Engineer: The target is a Fic family protein from Francisella orientalis: MLEIRNAIKVYDTFNTLNYKSEEDFIKTHLLLMTGLVDEIGCYRSGSVDVMFGSDVIHVAPLSKKLPHLMSDLFNWISNIDEHPLISSCIFHYEFEFIHPFADGNGRMGRLWQSLILS

The starting design is a 63-residue minibinder: MSWVEILAAKADYADPEDAEELEREIEALEDLLGDPFATREEIIRQARRLARVIDRIEAKANR

A model of the two together, with the target as the first chain:
């Protein structure tokens, strides 16, 4: 199954990823989602509602704000002096709120949380 | 390997009471992270609780 194959490929390269690198983050989304959806390896161009089941939790930031928001997030994680567990949880929370990809945000968030803690 | 698995592995060198506490605090954080209505402050508070358990386990292992 392609989804499993993509995940295996990503985890084979896990030790080469830099959790502080936004470039690595975007490349990882490309690898993880290749062949599964259309908008991969880039931030979404459209609007999205963040959902839990059928409930709208919030409306994610406008796509034009994404470069700034994600750059700020990665600058923050690169410079924070905090227990890695705490910083990983804050990163995960902020990432899920920003919701920068058209699809695959959940998988990316869980993967990056693991990377920060590794 | 998931963050849960990374942290849970520390039970292998924790005393039994710390191992039980570690498992409870991991589960509590996992529940909060999966809760769409959990607040930033609730998550940070639980992460600090778990960090204290981890730090205690590591300190005992280095004695």
């Amino acid at each position: 199954m392609l989804e499993i194959r993509n995940a295996i490929k990503v985890y084979d390269t896990f030790n080469t990823l830099n959790y502080k690198s936004e470039e690595d983050f975007i490349k990882t989304h490309l690898l993880l989602m290749t062949g599964l959806v259309d908008e991969i390896g880039c931030y979404r161009s459209g609007s999205v509602d963040v959902m839990f089941g059928s409930d709208v939790i919030h409306v994610a930031p406008l796509s034009k704000k994404l470069p700034h928001l994600m750059s700020d997030l990665f600058n923050w994680i690169s410079n924070i002096d905090e227990h890695p567990l705490i910083s990983s949880c804050i990163f995960h929370y902020e990432f899920e709120f920003i919701h920068p990809f058209a699809d695959g945000n959940g998988r990316m968030g869980r993967l990056w949380q693991s990377l920060i803690l590794s | 390997m998931s963050w849960v698995e990374i942290l849970a592995a520390k039970a292998d060198y924790a005393d039994p009471e710390d191992a039980e506490e570690l498992e409870r605090e991991i589960e509590a954080l996992e529940d909060l992270l999966g809760d769409p209505f959990a607040t930033r402050e609730e998550i940070i508070r639980q992460a600090r609780r778990l960090a204290r358990v981890i730090d205690r386990i590591e300190a005992k292992a280095n004695r």

How does it sit?

Analyst: Mostly along its third helix, where I43, I44, A47, R48, L50 and A51 meet the target's H83, L85, I86, C89, I90 and Y93. Binder R40 forms a salt bridge with target E94, and D55 hydrogen-bonds to target H83. From the first helix, W3 reaches target Q113, S114 and L117. All structures and binding effects here come from evaluating computer-built models, with nothing measured.

Engineer: What does W3->L do in the first helix?

Analyst: It is predicted to diminish binding sharply. Tryptophan lies against target Q113 and L117, with a backbone hydrogen bond to S114. Leucine only grazes L85 and L117, so it seems too small to stand in for the broad ring.

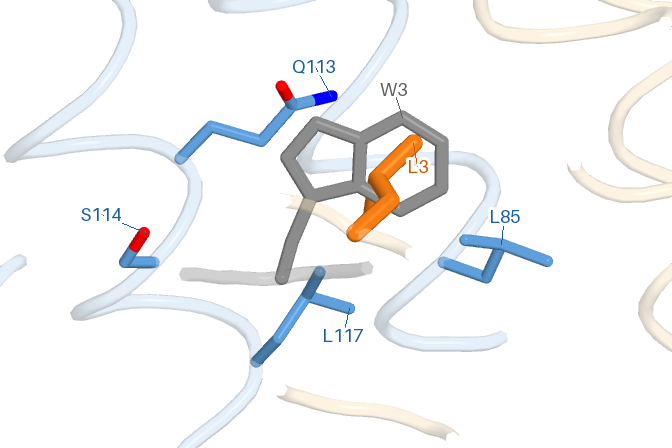
W3->L near target L85, Q113, S114 and L117, with the old side chain gray, the new one orange and target residues blue. The close-ups each come from a single predicted structure, whose polar contacts are dashed; the discussion ignores those that don't recur across predictions.

Engineer: And R40->V, in the third helix?

Analyst: Predicted binding drops steeply. Valine still rests on target Y93 but cannot pair with E94, and binder A47 loses target C89. The missing charge pair is a likely cause.

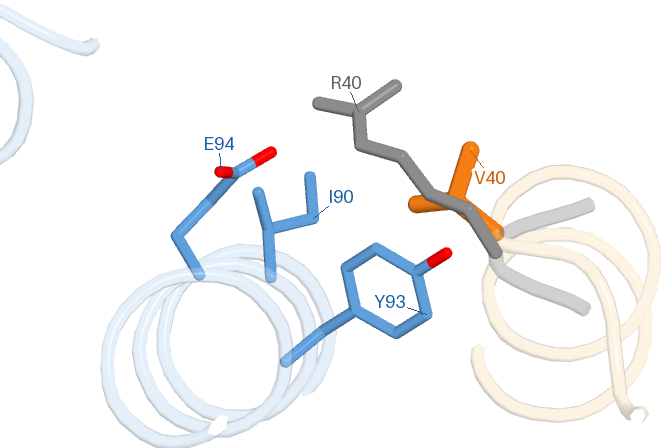
R40->V beside target I90, Y93 and E94.

Engineer: What about L50->A, further along that helix?

Analyst: This replacement is predicted to boost binding, and the mutant becomes the current lead. Alanine hardly reaches target L85, which leucine packs against, but binder L7 and L29 now meet L85, and L33 meets target C89. A smaller side chain may let the neighboring helices settle onto the target.

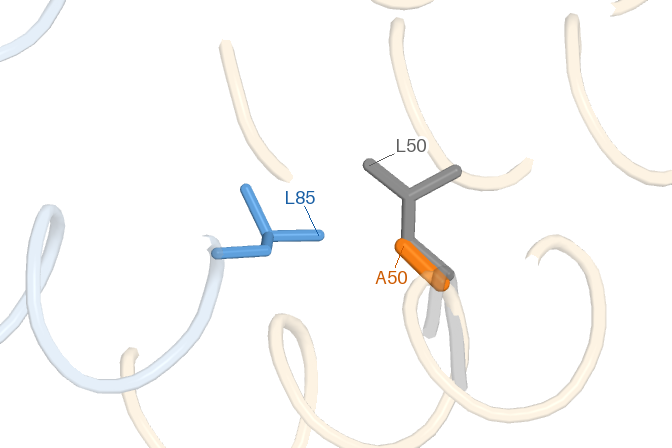
L50->A beside target L85.

Engineer: On that lead, how does I6->H + A51->Q fare, in the first and third helices?

Analyst: The pair is predicted to diminish binding greatly. Histidine gives up isoleucine's contacts with target L117 and S118, while glutamine keeps target H83 but loses I86. Binder D55's hydrogen bond to H83 also goes. New contacts, from binder W3 to S114 and R48 to E82, evidently don't compensate. Neither replacement can be blamed alone.

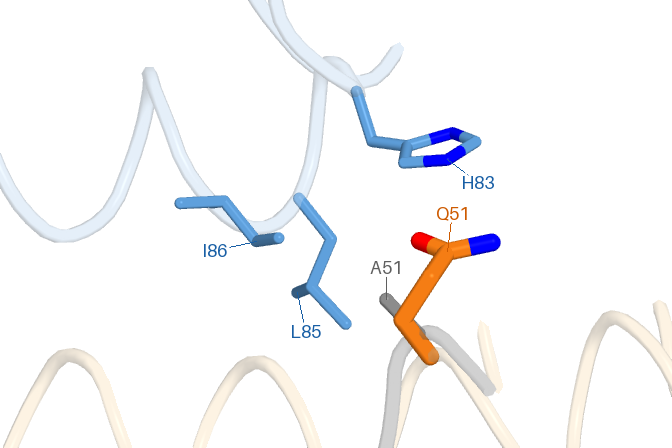
A51->Q among target H83, L85 and I86.

Engineer: And M1->S + I54->A, at the N-terminus and in the third helix?

Analyst: Together they are expected to diminish binding heavily. Methionine brushes target Y11 and S114, and isoleucine leans on H83, but neither smaller residue keeps a lasting contact. Binder A47 and A51 also lose target C89 and I86, suggesting that the third helix sits less snugly.

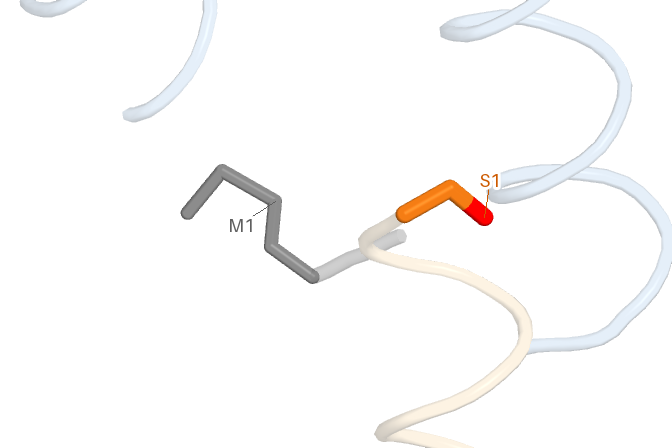
M1->S, with the old binder overlaid on the new pose and no target residue near enough to draw.

Engineer: What happens with L33->Q + R40->K, in the second and third helices?

Analyst: The combination is predicted to boost binding and becomes the current lead, keeping A50. Glutamine trades leucine's contact with target C89 for packing on H92 and a hydrogen bond to Q113. Lysine preserves arginine's contacts with Y93 and E94. The new hydrogen bond is a plausible source of the gain, though the replacements aren't separated.

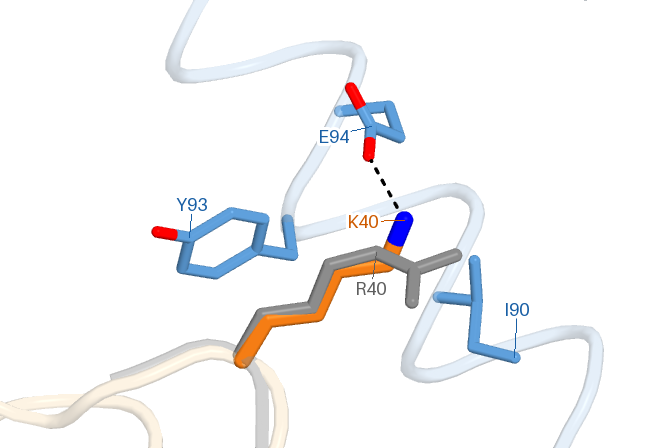
R40->K beside target I90, Y93 and E94.

Engineer: How does the current lead take A50->Y?

Analyst: Predicted binding falls a long way. Tyrosine packs on target L85, which alanine only skims, and binder W3 gains S114. But binder L29 loses L85, Q33 loses H92, and M1 loses its backbone hydrogen bond to S114. The ring probably props the binder away from its other contacts.

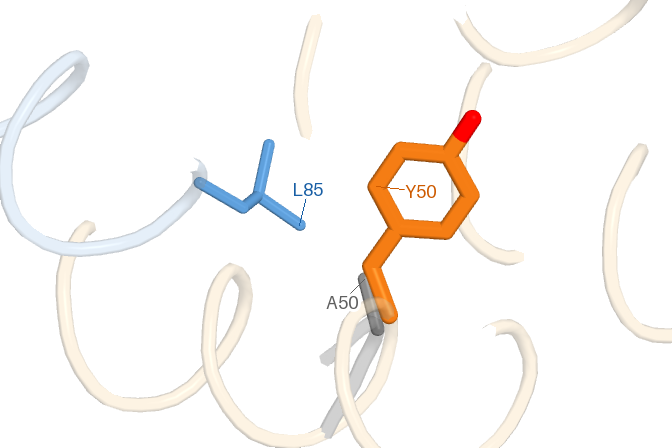
A50->Y beside target L85.

Engineer: And R48->S, also in the third helix?

Analyst: Binding is predicted to stay about the same, so the lead keeps arginine. Serine retains only a trace of the packing against target I86, which suggests this contact contributes little.

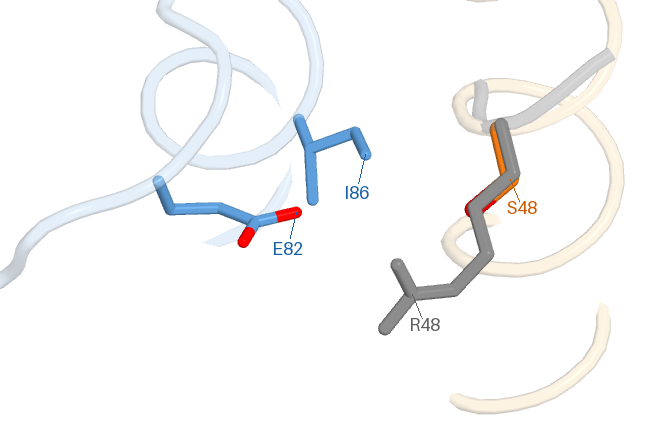
R48->S near target E82 and I86.

Engineer: What about W3->L + A50->M?

Analyst: This mutant is predicted to diminish binding severely. Leucine keeps target L117 and the backbone bond to S114, but loses tryptophan's packing and hydrogen bond with Q113. Methionine presses on target L85, while binder L7 and L29 lose it. W3->L is costly alone in the starting design, so methionine's share is unclear.

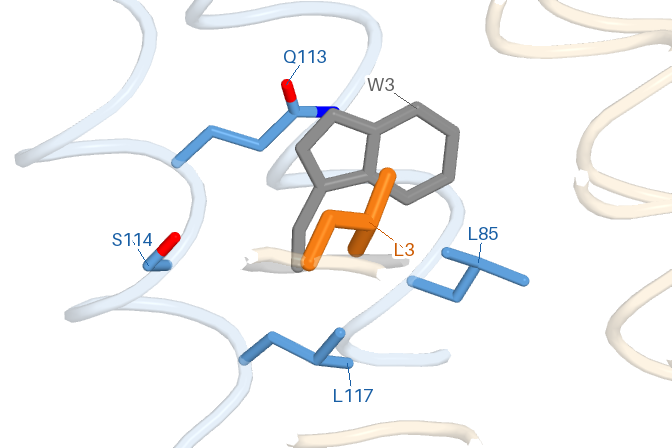
W3->L near target L85, Q113, S114 and L117.

Engineer: What does Q33->S do in the second helix?

Analyst: It is predicted to diminish binding. Glutamine's packing on target H92 and hydrogen bond to Q113 both vanish, and serine finds no stable partner. Being polar apparently isn't enough without the reach.

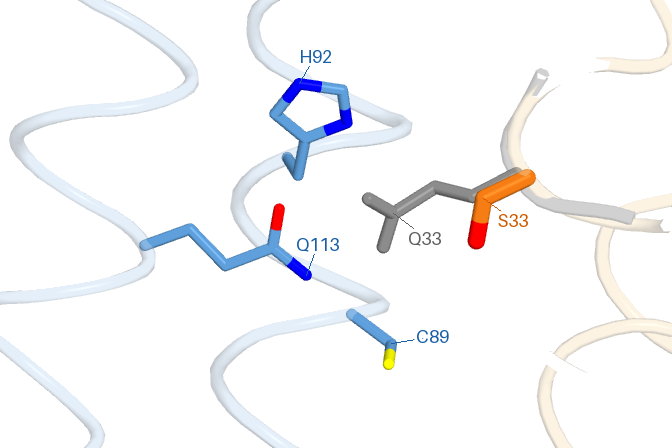
Q33->S near target C89, H92 and Q113.

Engineer: And A50->E?

Analyst: A large loss of binding is predicted. Glutamate contacts target L85 more fully than alanine, but binder Q33 slips off H92. A charge suits a leucine surface poorly, yet size may be the common problem, since uncharged leucine and tyrosine also trail alanine here.

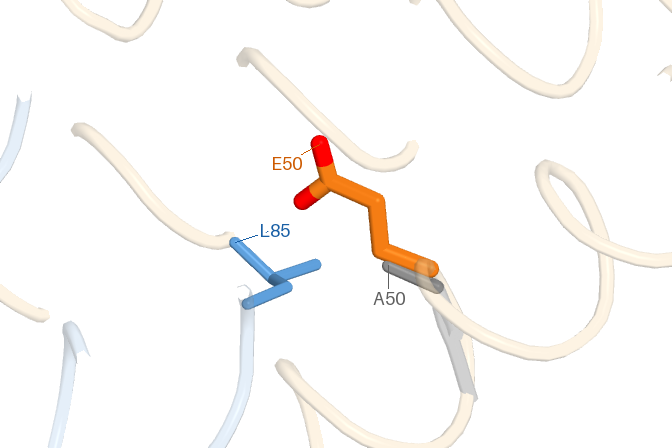
A50->E beside target L85.

Engineer: How about R48->M?

Analyst: It leaves predicted binding essentially unchanged, and the current lead stays. Methionine lies on target I86 as arginine does, and binder I6 picks up S118. With serine also tolerated, neither charge nor length seems important here.

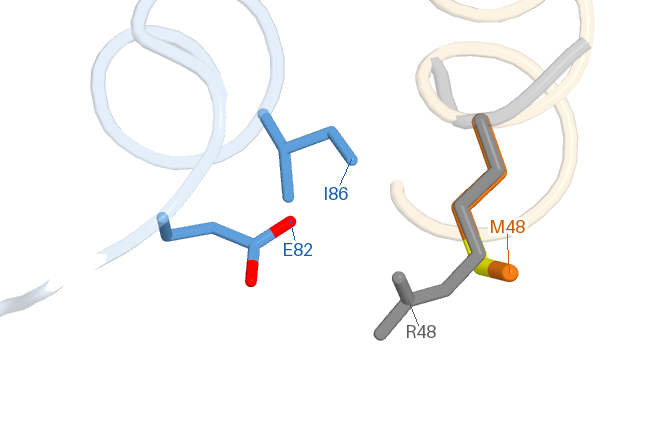
R48->M near target E82 and I86.

Engineer: And K40->H?

Analyst: Histidine is predicted to diminish binding. It still packs on target Y93, but it is shorter than lysine and mostly uncharged, and the salt bridge to E94 disappears. As with valine, packing alone seems insufficient.

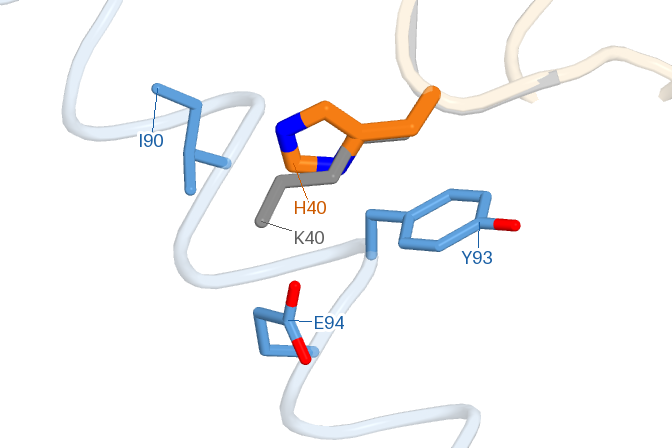
K40->H beside target I90, Y93 and E94.

Engineer: What comes of A51->V + I54->W, both in the third helix?

Analyst: The pair is expected to diminish binding. Valine adds target L85 and I86 to alanine's contact with H83, and tryptophan packs on H83 and L85, which isoleucine only brushes. Meanwhile binder L7 loses L85, Q33 loses H92 and A47 loses C89. Extra bulk at this end may lift the rest of the interface, though either replacement could be responsible.

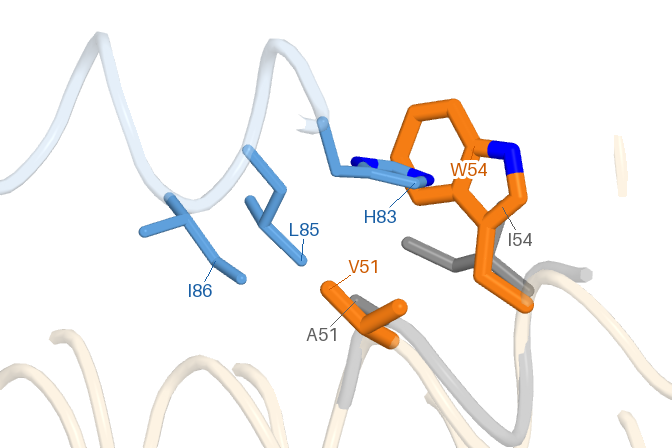
A51->V + I54->W against target H83, L85 and I86.

Engineer: And I6->S, in the first helix?

Analyst: No real change in binding is predicted, so isoleucine stays. Serine drops its contacts with target S114 and L117, and binder M1 loses its bond to S114, while W3 gains L85. Those lost contacts seem dispensable, so losing I6's packing probably doesn't by itself explain the I6->H + A51->Q result.

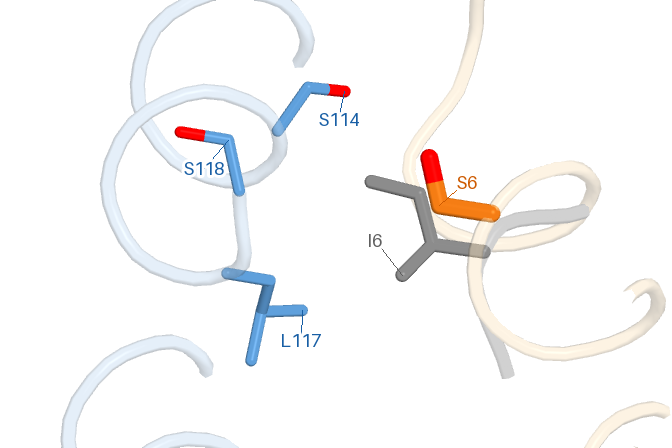
I6->S near target S114, L117 and S118.

Engineer: What about L29->Y + A38->E, in the second helix and the loop after it?

Analyst: They are predicted to diminish binding drastically. In the lead, L29 packs on target L85 and C89, and A38 just grazes Y93. The mutant has no reliable modelled placement, so its contacts can't explain the result. Tyrosine may crowd the site, but that is a guess.

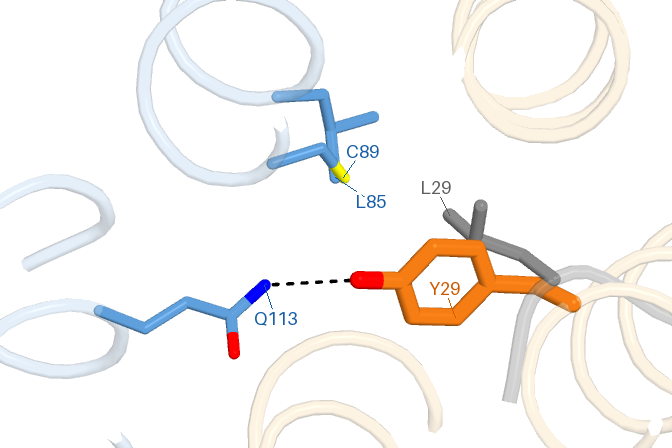
L29->Y near target L85, C89 and Q113.

Engineer: Which design comes out best overall?

Analyst: The one carrying L33->Q + R40->K + L50->A. It has a confidently modelled interface and is predicted to bind far better than the start. Its sequence is: MSWVEILAAKADYADPEDAEELEREIEALEDLQGDPFATKEEIIRQARRAARVIDRIEAKANR

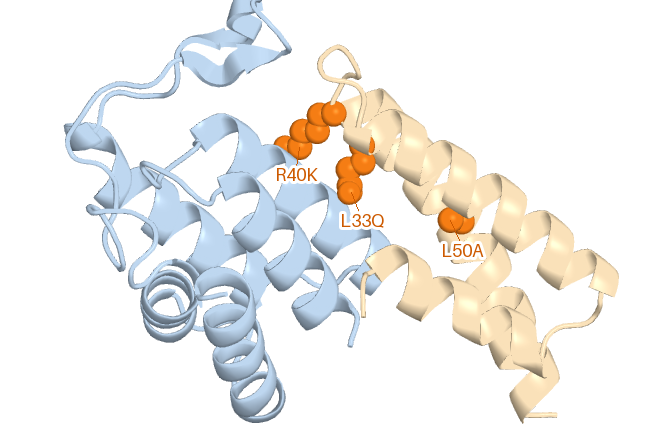
The whole final complex, with the target pale blue, the binder pale orange and the side chains that differ from the start as orange spheres.

Engineer: So what does this target want from a binder?

Analyst: The predictions favor tryptophan at binder position 3, against target Q113 and L117, and glutamine at 33, long enough to reach H92 and hydrogen-bond to Q113. At 40 they favor lysine or arginine, lying on Y93 and pairing with E94. At 50 they favor alanine, which seems to leave target L85 accessible to binder L7 and L29.

Around these, binder I43, I44 and A47 cover target Y93, I90, I86 and C89, P36 and F37 rest on I57, and D55 bonds to H83, though none of these is varied. Position 48 tolerates serine or methionine, and position 6 tolerates serine.

The predictions argue against a smaller residue at 3 or 33, losing the positive charge at 40, and bulk at 50. Enlarging 29, 51 or 54 also looks risky, on evidence from paired replacements only. Here, extra contact at one residue often comes at the expense of the fit elsewhere.